Interviewer: What surface does this 68-residue minibinder cover on its target, a Hint domain-containing protein from Tabrizicola sp.?

Target sequence: MAHSQFEDRATMSSSGSVIELDRFRRIKEALSGLVRPEEQNRPEPRLAWYLPGLNGKSRISTTFGELPVEALRVRDDLRTYSGASATVQEVDRIHLDQDFLRKQPSALPIRIPANAFGPGRPSQDMLLSPGQEICPDAHVATTFVKANELRSRFNPDLAQATGLTYFRIHCGTPAIVRVDGIWIRIKP

Starting binder: QRRERDYLLSYEKENGEDVYRLEFDGEGTIRYQLLENGEKVLVLETNVSDEDLEEMVRFIFQIFKEEQ

The predicted pose of the binder on its target:
């Protein structure tokens, strides 16, 4: 299936640079799964926020103890479900301003109240990006659900609509770490 | 090489169209514009390396997926 509309509109606003056609084509191919307007005369499906992310106040288990996610540094060692530690290699801070959140309320965090899955799980109200995978089970990290899949039970936190920051942690390998007493999956 | 990365996502309405902007580390900016006719327009507003461009474009499309 050709994605010619994307090709016609995907351009670089030049500040004096020439883009190689092969580079642009490769990027365009990577993006092709998101564009399907020609096949239908109905409105396109709504876009939805899917990225993982943690609130900065969530407490993450490190080999030194629990820290707020916002205090985490590159080279800190996280405790993992496997028993091995995982070393933080990158931390992304993803800032969403008020105008973005007003237009895309699907990006608002899901609030899971303290103890919703049992005593101490979570140990405090937990704010999760809709795409964040968690496992509510205390001892066996075998079944993961996205926070978005829990919307029938838990509500988005509308107090965050004035602006928020999600934290994404990378350890270079997949890992299962403990945040607010809940096992969560982080991606490399 | 960066070890902490800052992304800023913003939105505005321009001439009746939705415009999303991604600022990368306060320097690189990509504009993602969804037109009423269903077209999607990406405009790189600063010079960036091939690696950064690929990352910014991938990040924009990783932000949004079609609802099922």
């Amino acid at each position: 299936m050709a994605h010619s509309q994307f090709e016609d509109r995907a351009t670089m606003s030049s500040s004096g640079s020439v883009i190689e056609l092969d580079r642009f084509r490769r990027i365009k191919e990577a993006l092709s799964g998101l564009v399907r307007p020609e096949e239908q005369n109905r409105p396109e499906p709504r876009l939805a926020w899917y990225l993982p992310g943690l609130n900065g106040k969530s407490r993450i288990s490190t080999t030194f103890g629990e820290l707020p996610v916002e205090a985490l540094r590159v080279r800190d060692d996280l405790r993992t479900y496997s028993g091995a530690s995982a070393t933080v290699q990158e931390v992304d801070r993803i800032h969403l301003d008020q105008d973005f959140l007003r237009k895309q309320p699907s990006a608002l965090p899901i609030r899971i109240p303290a103890n919703a899955f049992g005593p101490g799980r979570p140990s405090q109200d937990m704010l999760l990006s809709p795409g964040q995978e968690i496992c509510p089970d205390a001892h066996v990290a075998t079944t993961f659900v996205k926070a978005n899949e829990l919307r029938s039970r838990f509500n988005p936190d509308l107090a965050q609509a004035t602006g928020l920051t999600y934290f994404r942690i990378h350890c270079g390998t997949p890992a299962i770490v403990r945040v607010d007493g809940i096992w969560i999956r982080i991606k490399p | 090489q960066r070890r902490e990365r800052d992304y800023l996502l913003s939105y505005e309405k321009e001439n009746g169209e939705d415009v999303y902007r991604l600022e990368f580390d306060g320097e690189g900016t990509i504009r993602y514009q969804l037109l009423e006719n269903g077209e999607k327009v990406l405009v790189l507003e600063t010079n960036v390396s091939d690696e950064d461009l690929e990352e910014m474009v991938r990040f924009i499309f990783q932000i949004f997926k079609e609802e099922q």

Designer: The binder's first strand pairs with the target's backbone from Val91 to Asp97, and its last with target Ala48. Nearby lie the target's hydrophobic Leu47, Trp49 and Phe100, while the binder's helix rests against target Arg23 and Ile27. All structures and binding changes here are computed, not measured. Each trial is compared with the baseline, the best design so far. Replaced residues are the binder's; those they touch are the target's.

Interviewer: What about histidine in place of Phe64, which lies against Leu47 and Phe100 from the last strand?

Designer: A large predicted gain, making this the baseline. The binder shifts, and histidine keeps both contacts while adding Gln104. A polar ring may suit this border between hydrophobic and polar surface.

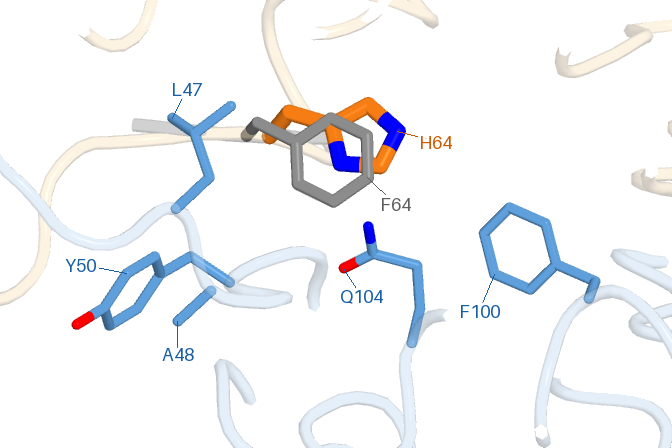
Histidine in place of Phe64 near target Leu47, Phe100 and Gln104, with the old side chain gray, the new orange and target residues blue. Each close-up shows one of several predicted models, with close polar atoms joined by dashes; the text follows the consensus of the predictions, so the two can differ.

Interviewer: And phenylalanine in place of Leu35, a third-strand residue with no steady target contact?

Designer: That is predicted to destabilize the complex greatly, leaving no reliable binding arrangement. The ring might disturb the binder's own packing.

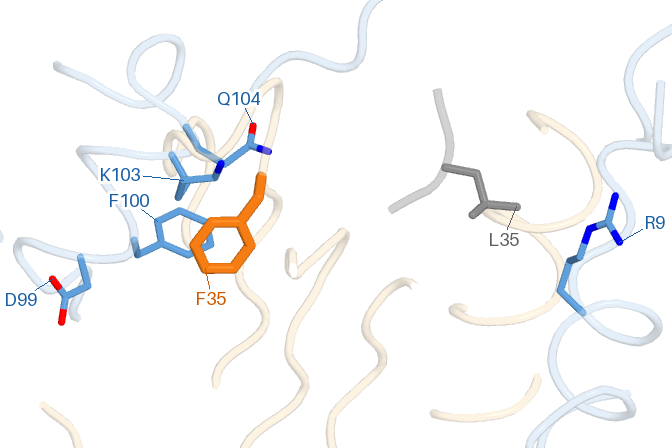
Phenylalanine in place of Leu35, overlaid on the earlier pose, with target Arg9, Phe100 and Lys103.

Interviewer: Leu8, in the first strand, rests on His95. How does tyrosine in place of Leu8 fare?

Designer: It brings a large predicted loss, and the binder's placement becomes uncertain. Tyrosine may be too bulky beside the paired strands.

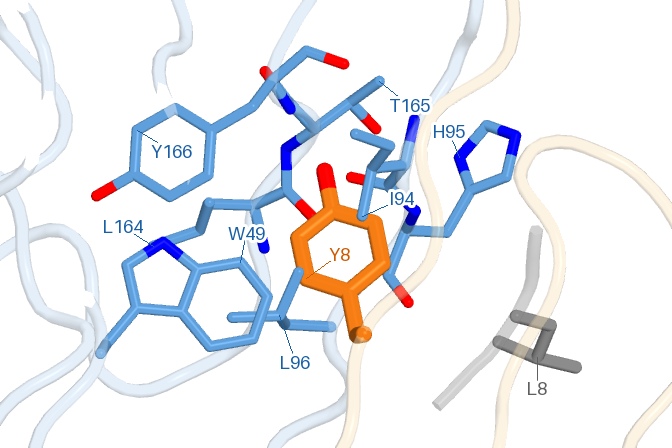
Tyrosine in place of Leu8, overlaid on the earlier pose, near target Ile94, His95 and Leu96.

Interviewer: Next is isoleucine in place of Tyr20, whose second-strand ring touches Phe100, Lys103 and Gln104 and hydrogen-bonds to Gln104.

Designer: The predicted loss is large, again without a trustworthy pose. Isoleucine lacks both the broad ring and the hydroxyl, which probably anchor this spot.

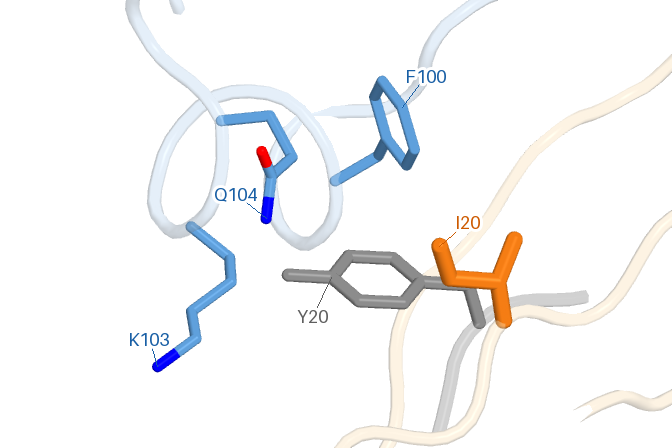
Isoleucine in place of Tyr20, with target Phe100, Lys103 and Gln104.

Interviewer: What of proline in place of Glu36 together with arginine in place of Lys65? The loop glutamate sits near like-charged Glu44; the lysine lies on Tyr50 and pairs backbones with Ala48.

Designer: Together they are predicted to stabilize the complex, and both enter the baseline. Proline grazes Glu44 and Pro45, while arginine keeps lysine's contacts. Relief of charge repulsion is plausible, but neither replacement can be credited alone.

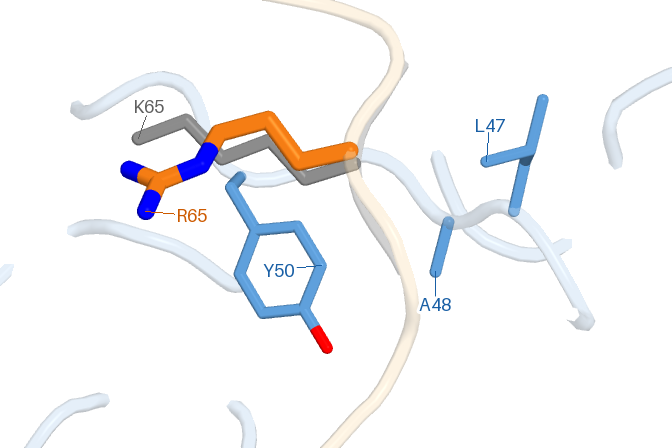
Arginine in place of Lys65, with target Leu47, Ala48 and Tyr50.

Interviewer: His64 now touches Phe100 and Gln104. What happens with phenylalanine in place of His64?

Designer: A large predicted loss. The binder shifts, and phenylalanine touches both residues plus Leu47. Merely reaching Gln104 therefore cannot explain histidine's advantage; its polarity may matter more.

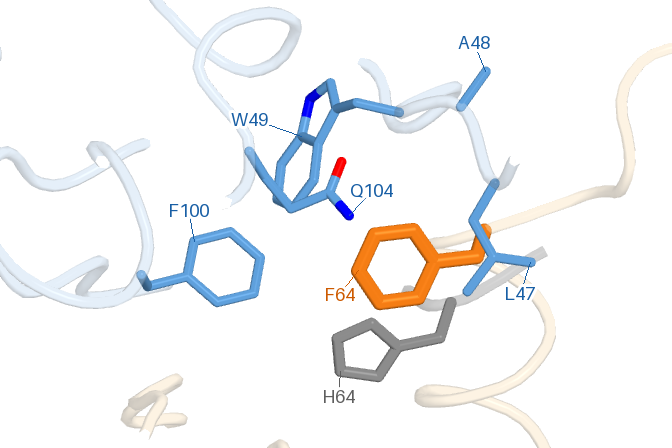
Phenylalanine in place of His64, with target Leu47, Phe100 and Gln104.

Interviewer: Then proline in place of Arg3? This loop residue touches Val74, sits near like-charged Arg75 and has a backbone hydrogen bond with Val91.

Designer: It is predicted to destabilize the complex. The Val74 and Val91 contacts survive, but the binder moves and its helix loses contacts with target Arg23. Nothing local explains the result.

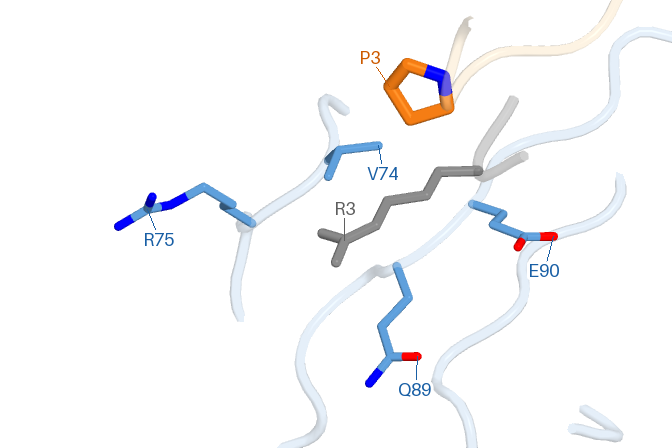
Proline in place of Arg3, with target Val74, Arg75 and Glu90.

Interviewer: On the helix, Val57 meets Phe24 and Ile27. What about glutamine in place of Val57?

Designer: The outcome is a predicted loss. Glutamine touches Leu21 and Phe24 in a shifted pose, and binder Asp50 loses its salt bridge to Arg23. An amide probably suits this hydrophobic patch poorly.

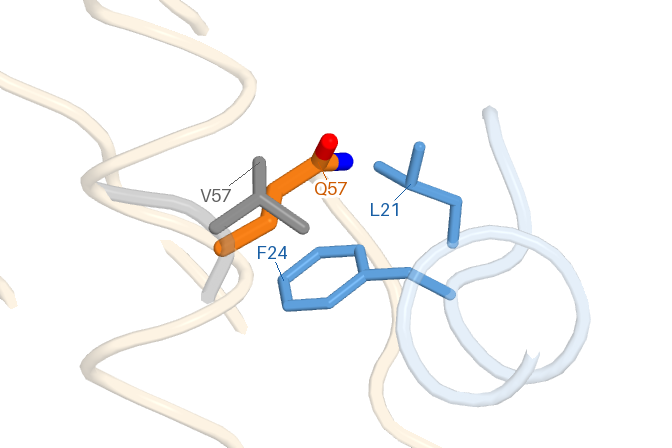
Glutamine in place of Val57, with the old binder overlaid on the new pose, near target Leu21 and Phe24.

Interviewer: Now serine in place of Asp6, with asparagine in place of Leu53. The first-strand aspartate forms a salt bridge with Arg93 and a hydrogen bond with His95; the helix leucine touches Arg23 and Ile27.

Designer: The pair is predicted to destabilize the complex severely, and the binder sits differently. Serine only brushes Arg93, and asparagine has no lasting contact. Lost charge pairing, lost hydrophobic packing or both could be responsible.

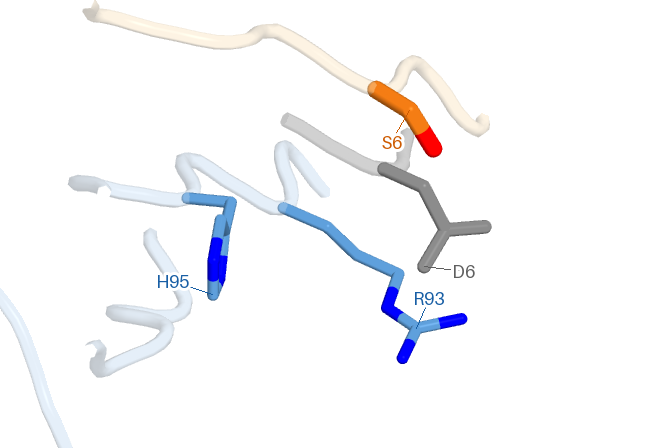
Serine in place of Asp6, with target Arg93 and His95.

Interviewer: And aspartate in place of Pro36, which lightly touches Glu44 and Pro45?

Designer: Predicted binding is essentially unchanged, so proline stays. The pose shifts, and aspartate makes no steady contact. Evidently a negative charge can be tolerated here, at least on this shorter side chain.

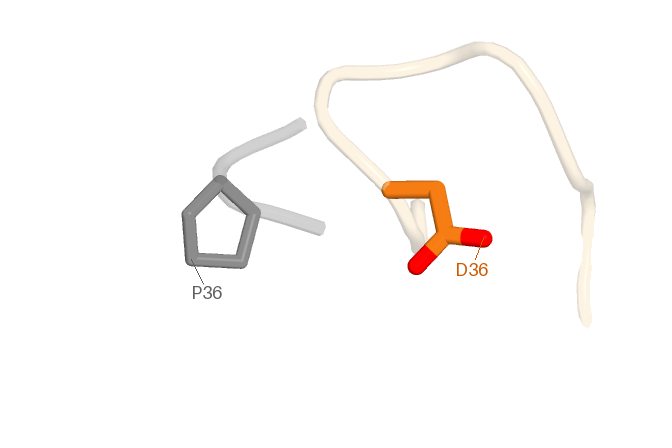
Aspartate in place of Pro36, with the old binder overlaid on the new pose and no target residue close enough to draw.

Interviewer: Ile63 ends the helix against Trp49 and Leu51. What does glutamine in place of Ile63 do?

Designer: It gives a predicted gain and joins the baseline. Glutamine keeps Trp49 and forms a backbone hydrogen bond with Tyr50. Binder His64 trades Phe100 for Trp49 and hydrogen-bonds to Gln104, while binder Glu67 bonds to Asn148. The benefit may come from better seating of this whole segment.

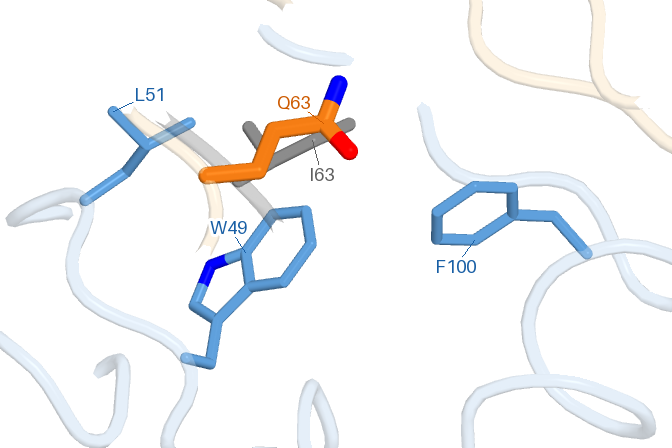
Glutamine in place of Ile63, with target Trp49, Leu51 and Phe100.

Interviewer: How about tryptophan in place of Glu17, on the second strand without a steady target partner?

Designer: There the predicted loss is large. Tryptophan finds no partner either, yet the binder shifts and its Arg5 loses salt bridges to Glu90 and Asp92. The cause seems indirect.

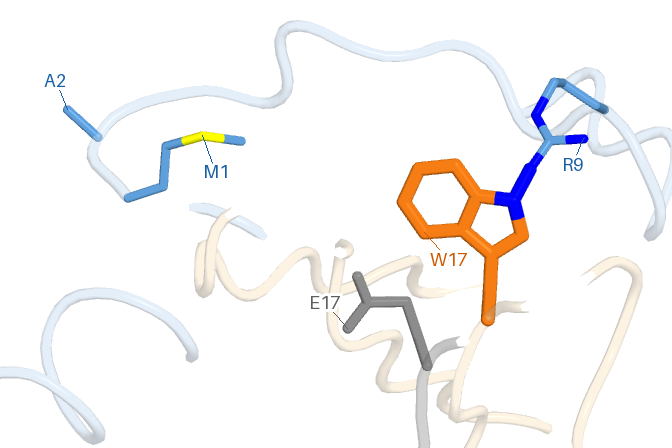
Tryptophan in place of Glu17, with target Met1, Ala2 and Arg9.

Interviewer: In the fourth strand, Thr46 just brushes Ser17. What of valine in place of Thr46?

Designer: This is predicted to destabilize the complex markedly. Valine loses that contact, the pose moves, and binder Gln63 and His64 lose their hydrogen bonds to Tyr50 and Gln104. The side chains are similar in shape, so the hydroxyl may matter.

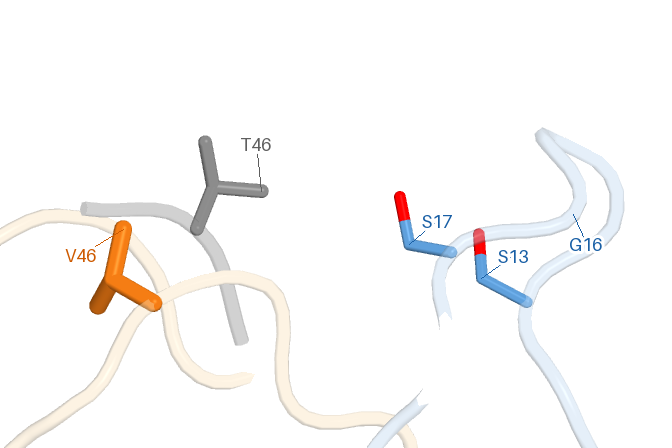
Valine in place of Thr46, with target Ser13, Gly16 and Ser17.

Interviewer: And tryptophan in place of Glu14, a first-strand residue with no regular target contact?

Designer: No real change is predicted, and the baseline stands. Tryptophan also stays clear of the target, so its bulk presumably has little to add.

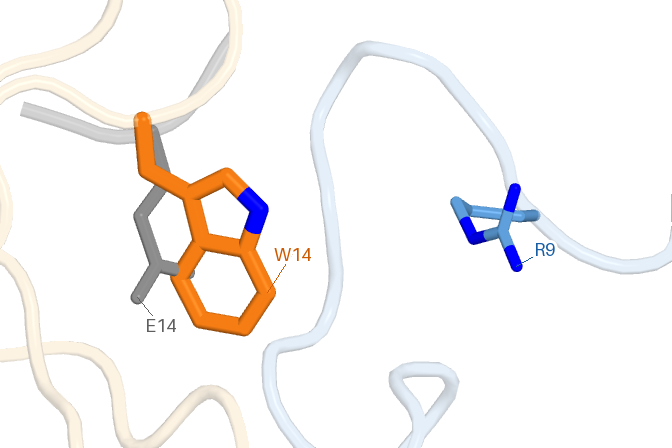
Tryptophan in place of Glu14, with target Arg9.

Interviewer: What about phenylalanine in place of Val43, which rests on Arg9 from the fourth strand?

Designer: A large predicted loss follows. The ring leaves Arg9 and only grazes Thr11, and the shifted binder loses those same bonds to Tyr50 and Gln104. It may be too big for the site.

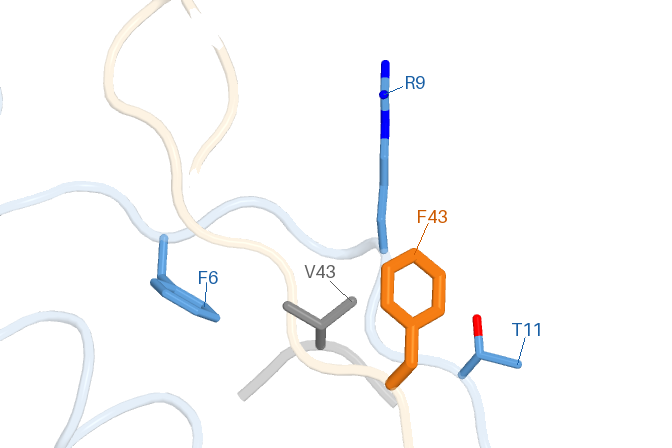
Phenylalanine in place of Val43, with target Phe6, Arg9 and Thr11.

Interviewer: On that strand, Glu45 lies against Phe24. How does leucine in place of Glu45 fare?

Designer: It is predicted to destabilize the complex greatly. Leucine makes no steady contact, the binder moves, and its Arg5 salt bridges disappear. A hydrophobic side chain might seem suited to Phe24, and the contacts don't show why glutamate is preferred.

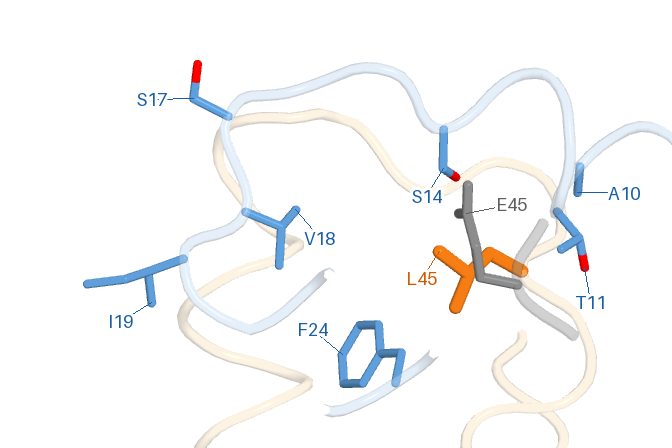
Leucine in place of Glu45, with target Val18, Ile19 and Phe24.

Interviewer: Consider phenylalanine in place of Arg3, which still touches Val74 and bonds to Val91's backbone.

Designer: The predicted loss is large. Both contacts persist, but the pose shifts and binder His64 leaves Leu47 and Trp49. As with proline, the local contacts give no explanation, though a flexible, charged residue may suit this end.

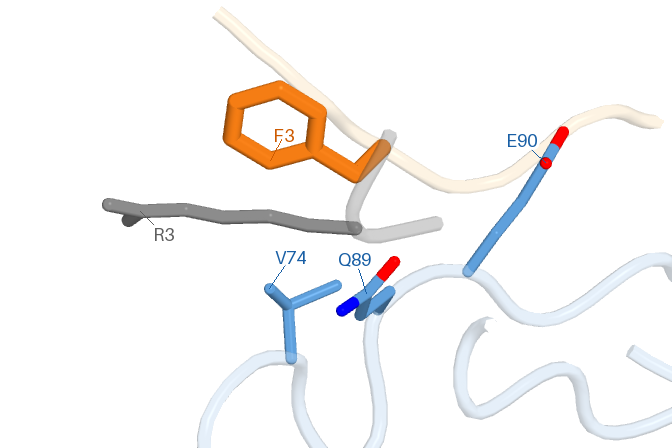
Phenylalanine in place of Arg3, with target Val74, Gln89 and Glu90.

Interviewer: And lysine in place of Leu42, which meets Phe6 and Phe24 from the fourth strand?

Designer: That means a large predicted loss. Lysine touches Val18 instead, and the displaced binder loses its Arg5 salt bridges. The two aromatic rings probably favor an uncharged, hydrophobic partner.

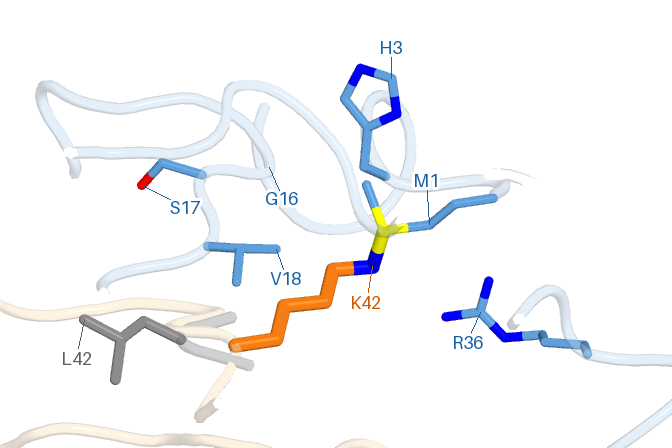
Lysine in place of Leu42, with the old binder overlaid on the new pose, near target Ser17, Val18 and Arg36.

Interviewer: Which design comes out best overall?

Designer: The one carrying Pro36, Gln63, His64 and Arg65. It has a confidently modelled interface and a large predicted gain over the start.

Final binder: QRRERDYLLSYEKENGEDVYRLEFDGEGTIRYQLLPNGEKVLVLETNVSDEDLEEMVRFIFQQHREEQ

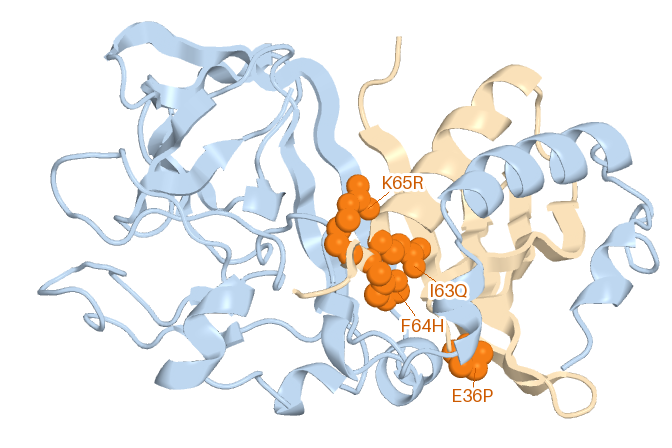
The final complex, with the target pale blue, the binder pale orange and side chains differing from the start as orange spheres.

Interviewer: What does this target want from a binder?

Designer: The predictions favor backbone pairing along target Val91 to Asp97 and at Ala48 and Tyr50. The modelled interface also pairs binder Arg5 with target Glu90 and Asp92, and binder Asp6 with target Arg93. On the binder, they favor leucine at 8, a hydroxyl-bearing ring at 20, hydrophobic side chains at 42 and 57, and polar glutamine and histidine at 63 and 64, beside target Trp49. They also favor keeping binder Arg3, Glu45 and Thr46, for less obvious reasons, while positions 14 and 36 tolerate the alternatives tried. They disfavor bulky rings at binder positions 3, 8, 17, 35 and 43, and charged or polar replacements for the hydrophobic residues facing target Phe24.